Our target was the head-to-tail connector protein FII, from an unclassified Caudoviricetes phage: MTEYSSAIALAKRLITKKGRKNVSAYRPGASAPQDPARPWKLDGAPVADQLLASGMNVVFLDIRSSIGFLGQFGFEVSFRSRVENPDSLMPGSTAVAYIIPEQLGAARLQPEDLLLAGSTRYTVMRCDALQPGDELIMFVAQLKE

The starting design was a 63-residue minibinder: DIDDEFKFYAKDEEGKKIYKKLKKYYKKLEEEDEDEDDEESNYKVLKILELLIKLLSYYKENN

This is the structural model for those sequences.
Amino acid sequence: MTEYSSAIALAKRLITKKGRKNVSAYRPGASAPQDPARPWKLDGAPVADQLLASGMNVVFLDIRSSIGFLGQFGFEVSFRSRVENPDSLMPGSTAVAYIIPEQLGAARLQPEDLLLAGSTRYTVMRCDALQPGDELIMFVAQLKE
Amino acid sequence: DIDDEFKFYAKDEEGKKIYKKLKKYYKKLEEEDEDEDDEESNYKVLKILELLIKLLSYYKENN
């Protein structure tokens, strides 16, 4: 049993039980130019999106419900070793996702990655880790619908 | 059991207050697990997550 194993277990239990099911994460593919003389015209064959993870349980909450918490408590606590400024709320974010790290494996979400939950598509604005010391408890991602 | 899992983090009086609130919300959420997802359920989920992070903050600051 590690120092944060109980926190990891609670996060996993809560997100698994109450999260949206079958959430997928993608890294968008880029289109390339067909005509090298016009590199700004991205009309070549599309490059497929890269699947980062599938079958995830993810808790999505409205950003307004989370905004005070993320700005005052959550980021300060989780980030002694990886601290982000409480003012790092991304403008235009509409939702927050809470993600079990094991579901992403080695993948890490970055800006412009996508989360697909049913018919709803979210763009990742930033993804922060709740990681006191070396123990990764959960990811907290700010999203734009 | 939530009592066994989080007693370790509740080292001082403020930690114990947070732990008690977390346990209260978690118990309420378990009692309505069979309800359809709605704003009241989402509120309890948010509160549990907030209280977890707050409890760990107190634990980290004192250890």
């Amino acid at each position: 049993m590690t120092e944060y194993s109980s926190a990891i277990a609670l996060a996993k239990r809560l997100i698994t039980k109450k999260g949206r099911k079958n959430v997928s994460a993608y890294r968008p593919g880029a289109s390339a130019p067909q005509d090298p003389a016009r590199p700004w015209k991205l009309d070549g064959a599309p490059v497929a999106d890269q699947l980062l993870a599938s079958g995830m349980n993810v808790v999505f909450l409205d950003i307004r419900s989370s905004i005070g918490f993320l700005g005052q408590f959550g980021f300060e606590v989780s980030f002694r070793s990886r601290v982000e400024n409480p003012d790092s709320l991304m403008p235009g974010s509409t939702a927050v996702a809470y993600i079990i790290p094991e579901q992403l494996g080695a993948a890490r979400l970055q800006p412009e990655d996508l989360l697909l939950a049913g018919s709803t598509r979210y763009t990742v604005m930033r993804c922060d880790a709740l990681q006191p010391g070396d123990e990764l408890i959960m990811f907290v991602a700010q999203l734009k619908e | 059991d939530i009592d066994d899992e989080f007693k370790f983090y509740a080292k001082d009086e403020e930690g114990k207050k947070i732990y008690k609130k977390l346990k209260k919300y978690y118990k309420k959420l378990e009692e309505e697990d069979e309800d359809e997802d709605d704003e009241e359920s989402n509120y309890k989920v948010l509160k549990i997550l907030e209280l977890l992070i707050k409890l760990l903050s107190y634990y980290k600051e004192n250890n």

The site was a largely hydrophobic surface running from the target's Y4 along a helix bearing A7, L10 and L14, and across to L61, F69, Y98 and M138. The target's charged E3, R13 and K18 lay around it. The binder met this surface mainly with its third helix, supported by the first two. Every structure and binding outcome here came from computer prediction, and none was measured.

Round one changed the binder's Y to V at position 26, L to G at 29, I to L at 48 and L to M at 56. On the target, these residues had touched L10 and R13, K18, L14, and Y4 and A7, respectively. Predicted binding was far weaker than for the starting design, our first baseline, and no reliable binding arrangement emerged. Shrinking two contact residues may have removed support, but no single substitution could be blamed.

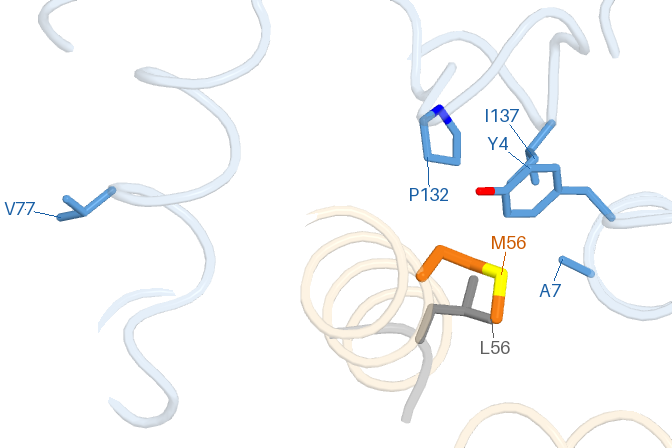
L to M at position 56 near the target's Y4, A7 and P132, with the old side chain gray, the new one orange and target residues blue. The close-ups each come from a single predicted structure, whose polar contacts are dashed; the description keeps to bonds found in a majority of the models.

Round two changed N to D at position 42, which rested against the target's L61. Computed binding stayed about level, so the baseline stood. Aspartate kept the contact, probably because it is so similar in shape.

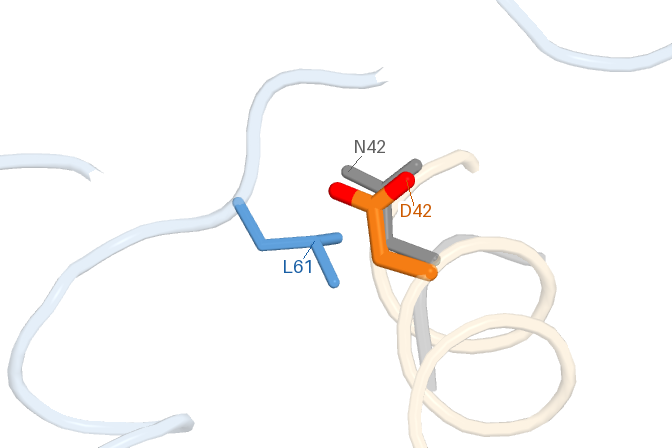
N to D at position 42, beside the target's L61.

Round three brought V to L at position 45 and L to F at 49. The valine had touched the target's L14, K18 and V59, and the leucine its L14, Y98 and M138. This was a better predicted binder and became the baseline. The binder shifted, with L45 now against the target's K18 and L61, while F49 kept its predecessor's partners and added I15. Larger hydrophobic side chains plausibly filled this region better, though the credit belonged to the pair.

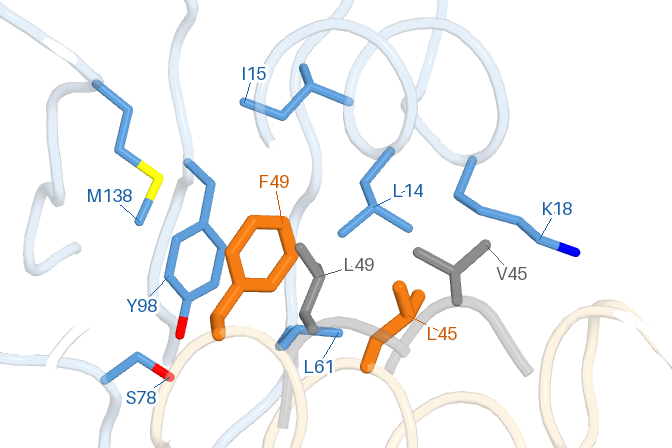
L to F at position 49 and V to L at 45, among target residues including L14, I15, K18, Y98 and M138.

Round four changed L to A at position 46, another neighbor of the target's L61. Computed binding went up, and alanine was carried forward. It only grazed the target's L61 and S65, but the binder's L45 regained the target's V59, and E50 and I53 met its F69. The smaller side chain may have let the helix settle more comfortably.

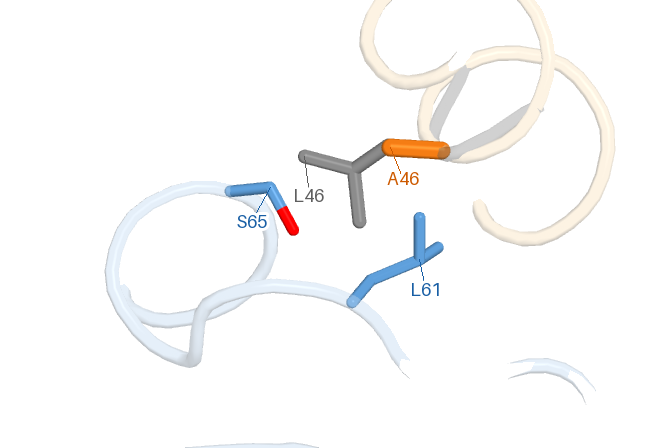
L to A at position 46 near the target's L61 and S65, with the old binder overlaid on the new pose.

Round five changed Y to F at position 59. The binder's tyrosine had lain against the target's E3 and Y4 and hydrogen-bonded to E3. The predicted effect was negative, and tyrosine stayed. Phenylalanine preserved the packing but had no hydroxyl for the hydrogen bond, which likely explained the loss.

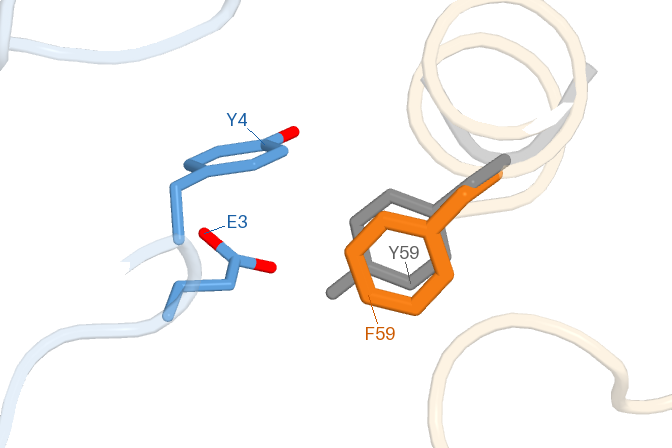
Y to F at position 59, beside the target's E3 and Y4.

Round six combined L to W at position 29, S to K at 57, Y to R at 59 and K to Q at 60. The old residues had, in turn, touched the target's K18, brushed E76 and V77, bonded to E3, and bonded to the backbone of P132. Together the substitutions were predicted to be harmless, but the baseline remained. W29 spread across the target's L14, K17 and K18, K57 met its E76, and Q60 moved to its F79. The binder's R59 formed a salt bridge with E3, perhaps standing in for the tyrosine's hydrogen bond.

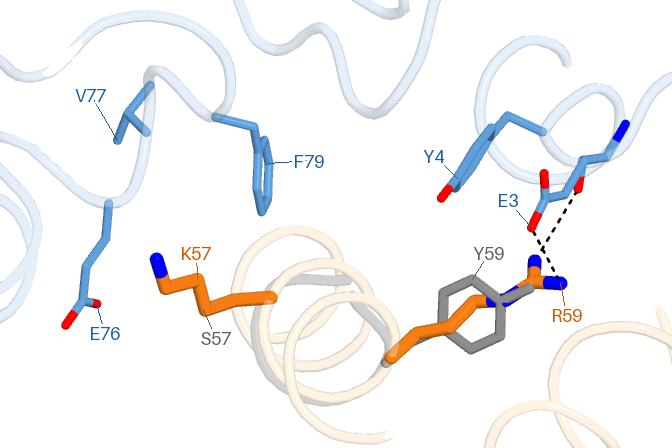
Y to R at position 59 and S to K at 57, near the target's E3, Y4 and E76.

Round seven changed E to D at position 34, a loop residue with no lasting target contact. Predicted binding hardly moved, and the substitution was dropped. Aspartate made no lasting contact either, so the interface probably had little to notice.

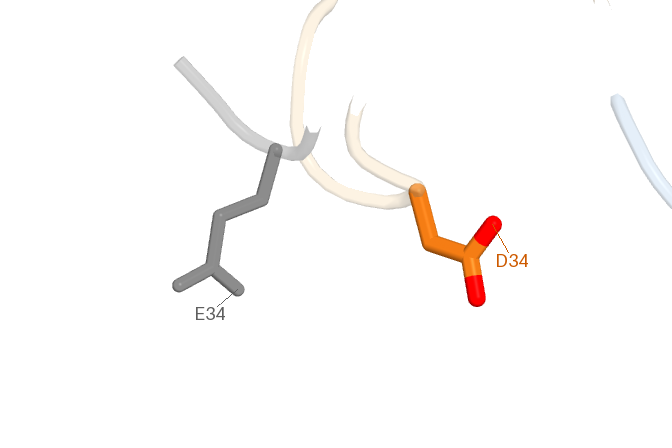
E to D at position 34, with the old binder overlaid on the new pose and no target residue near enough to draw.

Round eight changed F to L at position 6, which had covered the target's S6, A7 and L10. The predicted effect was neutral, and phenylalanine stayed. Leucine lost A7 but held the other two, suggesting that an aromatic ring was not essential here.

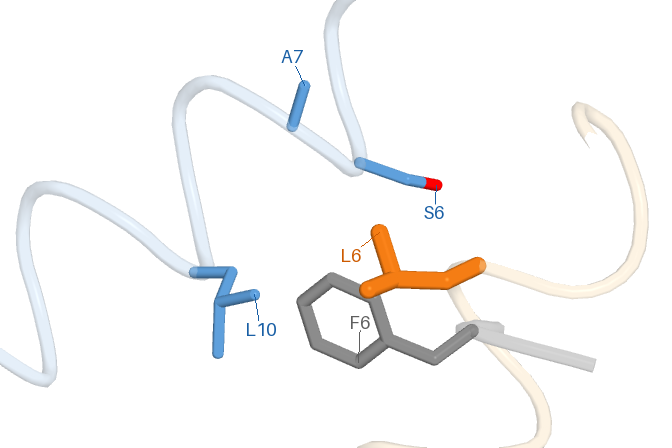
F to L at position 6, by the target's S6, A7 and L10.

Round nine changed L to S at position 56, where leucine sat against the target's Y4 and A7. Computed binding went down, so leucine was retained. Serine only skimmed those residues and the target's L130, P132 and I137. A small polar group likely left this hydrophobic hollow poorly filled.

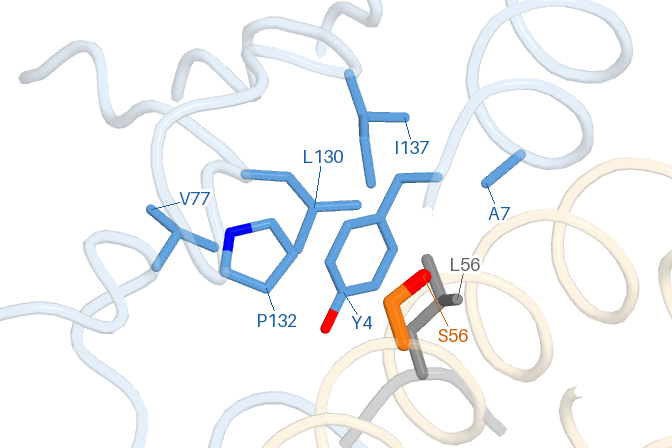
L to S at position 56, amid the target's Y4, A7, L130, P132 and I137.

Round ten changed I to Q at position 2 and Y to L at 9. The isoleucine had just brushed the target's R13, whereas the tyrosine touched its Y4, S6 and A7 and hydrogen-bonded to the backbone of E3 and A7. The result was a poorer predicted binder, and it was set aside. Neither new residue held a contact. Losing the well-connected tyrosine was the likelier cause, although it was not tested alone.

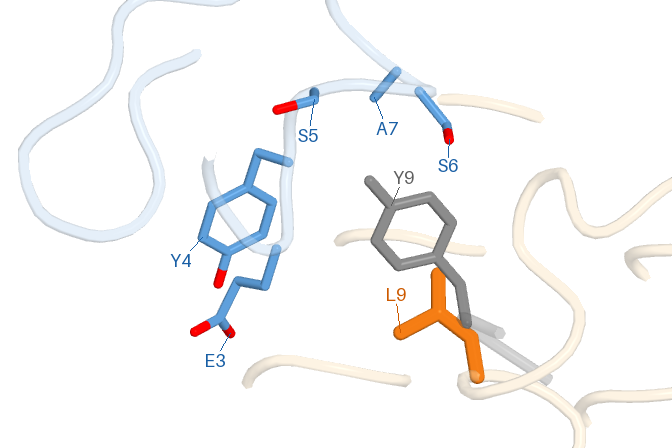
Y to L at position 9, opposite the target's E3 through A7.

Round eleven changed F to R at position 8, L to E at 56, Y to D at 59 and K to R at 60. The phenylalanine had grazed the target's E3, and the others had engaged its Y4 and A7, E3 and Y4, and P132. Predicted binding was much weaker, leaving the baseline in place. R8 made only glancing contact, and R60 bonded to the backbone of the target's Q131. E56 put a charge against the target's L130 and P132, while D59 bonded to its Y4 instead of E3. Acids probably suited neither a hydrophobic hollow nor an acidic neighbor.

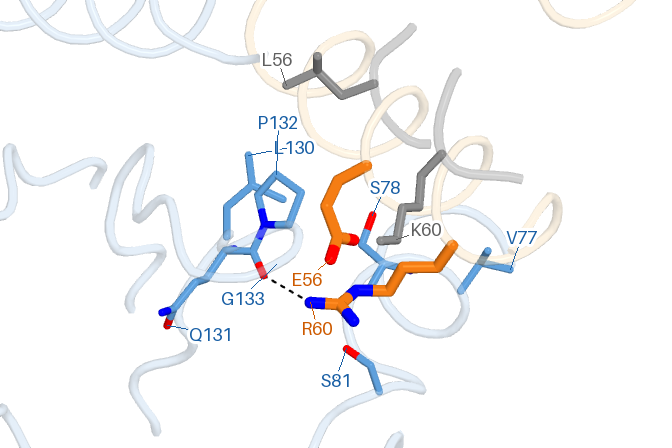
L to E at position 56 and K to R at 60, near the target's L130, Q131 and P132.

Round twelve changed E to S at position 5, F to L at 49, Y to W at 59 and K to A at 60. The glutamate had brushed the target's M1 and S6, the phenylalanine spanned its L14, I15, V59, Y98 and M138, the tyrosine bonded to E3, and the lysine held P132. Computed binding fell sharply, and nothing was kept. S5 hydrogen-bonded to the target's S6 and W59 to its E3, but L49 retained only Y98 and M138, and A60 scarcely reached P132. Those hydrogen bonds apparently could not offset the thinner packing.

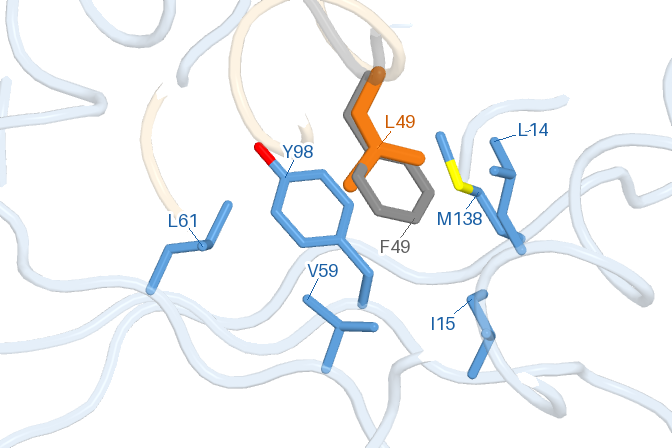
F to L at position 49, among the target's L14, I15, V59, Y98 and M138.

Round thirteen changed Y to K at position 26, whose ring had covered the target's L10 and L14 while hydrogen-bonding to R13. The substitution was predicted to be harmful and was discarded. Lysine kept only the packing on L10 and brought a positive charge close to R13. Both repulsion and lost packing may have contributed.

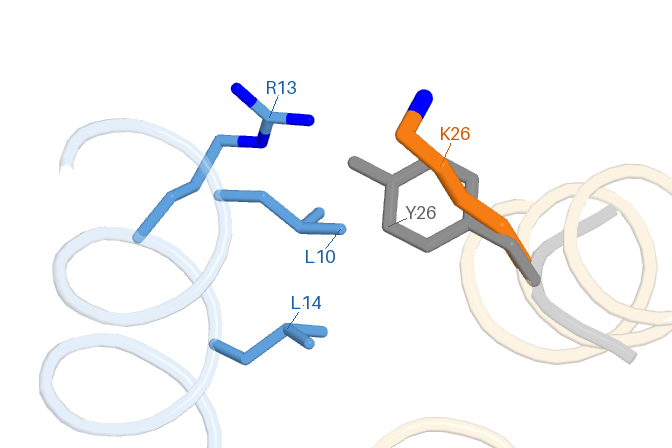
Y to K at position 26, near the target's L10, R13 and L14.

Round fourteen paired E to I at position 32, a loop residue then without a stable contact, with N to D at 42, beside the target's L61. Predicted binding was essentially unchanged, as was the baseline. I32 found no partner and D42 still touched L61, so the interface seemed largely undisturbed.

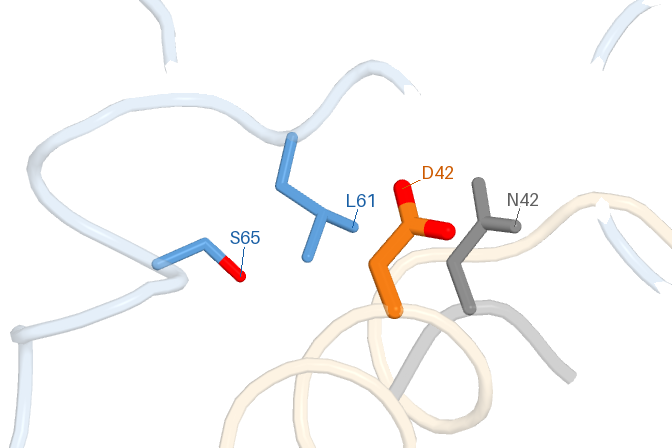
N to D at position 42, near the target's L61 and S65.

Round fifteen changed F to N at position 8, Y to V at 9, I to M at 53 and S to I at 57. The tyrosine had gripped the target between E3 and A7, the isoleucine lay on its F69 and M138, and the other two made only light contacts. The predicted effect was strongly negative, so the baseline held. M53 added the target's V77 and Y98, and I57 reached its F73, E76 and F79, but N8 and V9 held nothing. As in round ten, removing the binder's Y9 was a plausible cause.

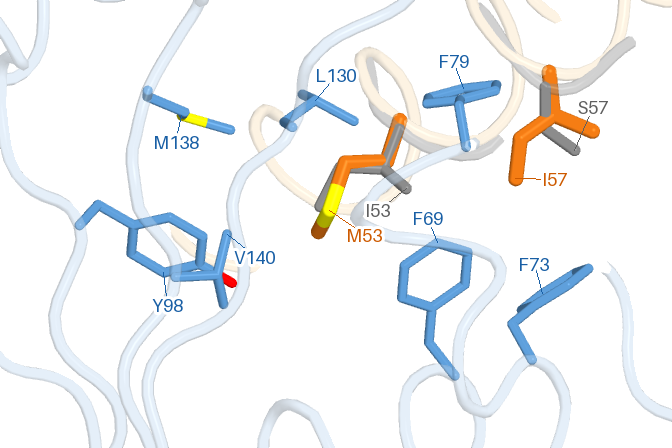
I to M at position 53 and S to I at 57, near the target's F69, F73, F79, Y98 and M138.

Round sixteen changed F to E at position 8, L to Y at 51, K to M at 54 and L to V at 56. Only the leucine at 56, against the target's Y4 and A7, had made firm contact. Predicted binding was stronger, and all four were kept. E8 and Y51 stayed clear of the target, M54 met its F69, and V56 nestled among its Y4, L130, P132 and I137. The binder's E5 also gained a salt bridge to the target's R13, while Y9 lost its hold on S6 and A7. Better hydrophobic packing was a reasonable explanation, though no substitution was isolated.

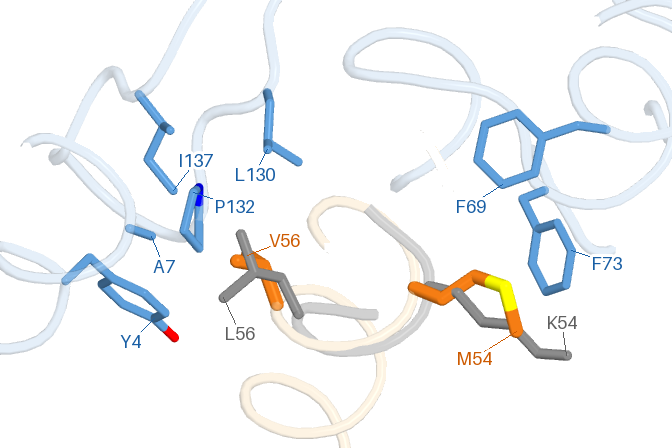
L to V at position 56 and K to M at 54, near the target's Y4, F69, L130, P132 and I137.

That design was the best overall, a far better predicted binder than the start, with a confidently modelled interface. It carried the substitutions from rounds three, four and sixteen: DIDDEFKEYAKDEEGKKIYKKLKKYYKKLEEEDEDEDDEESNYKLAKIFEYLIMLVSYYKENN

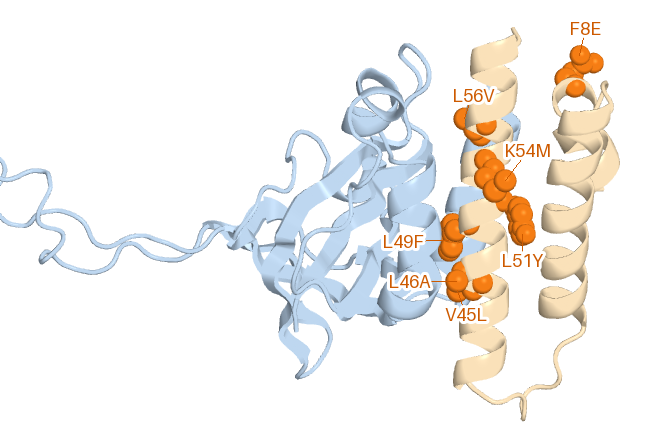
The final complex, with the target pale blue, the binder pale orange and the side chains that differ from the start as orange spheres.

So what did this target want? The predictions favored a hydrophobic third helix on the binder: leucine at 45 and phenylalanine at 49 over the target's L14, V59, Y98 and M138, a small residue at 46, nonpolar side chains at 53 and 54 toward its M138 and F69, and valine or leucine at 56 by its Y4. Around that core they favored tyrosines, with the binder's Y9 bonding to the target's backbone, Y26 covering its L10 and L14, and Y59 bonding to its E3, where arginine also seemed tolerable. Binder positions 6, 32, 34 and 42 accepted the substitutions tried. The predictions argued against polar or charged residues at 56, a positive charge at 26 beside the target's R13, and losing the tyrosine at 9 or the polar link from position 59 to the target's E3.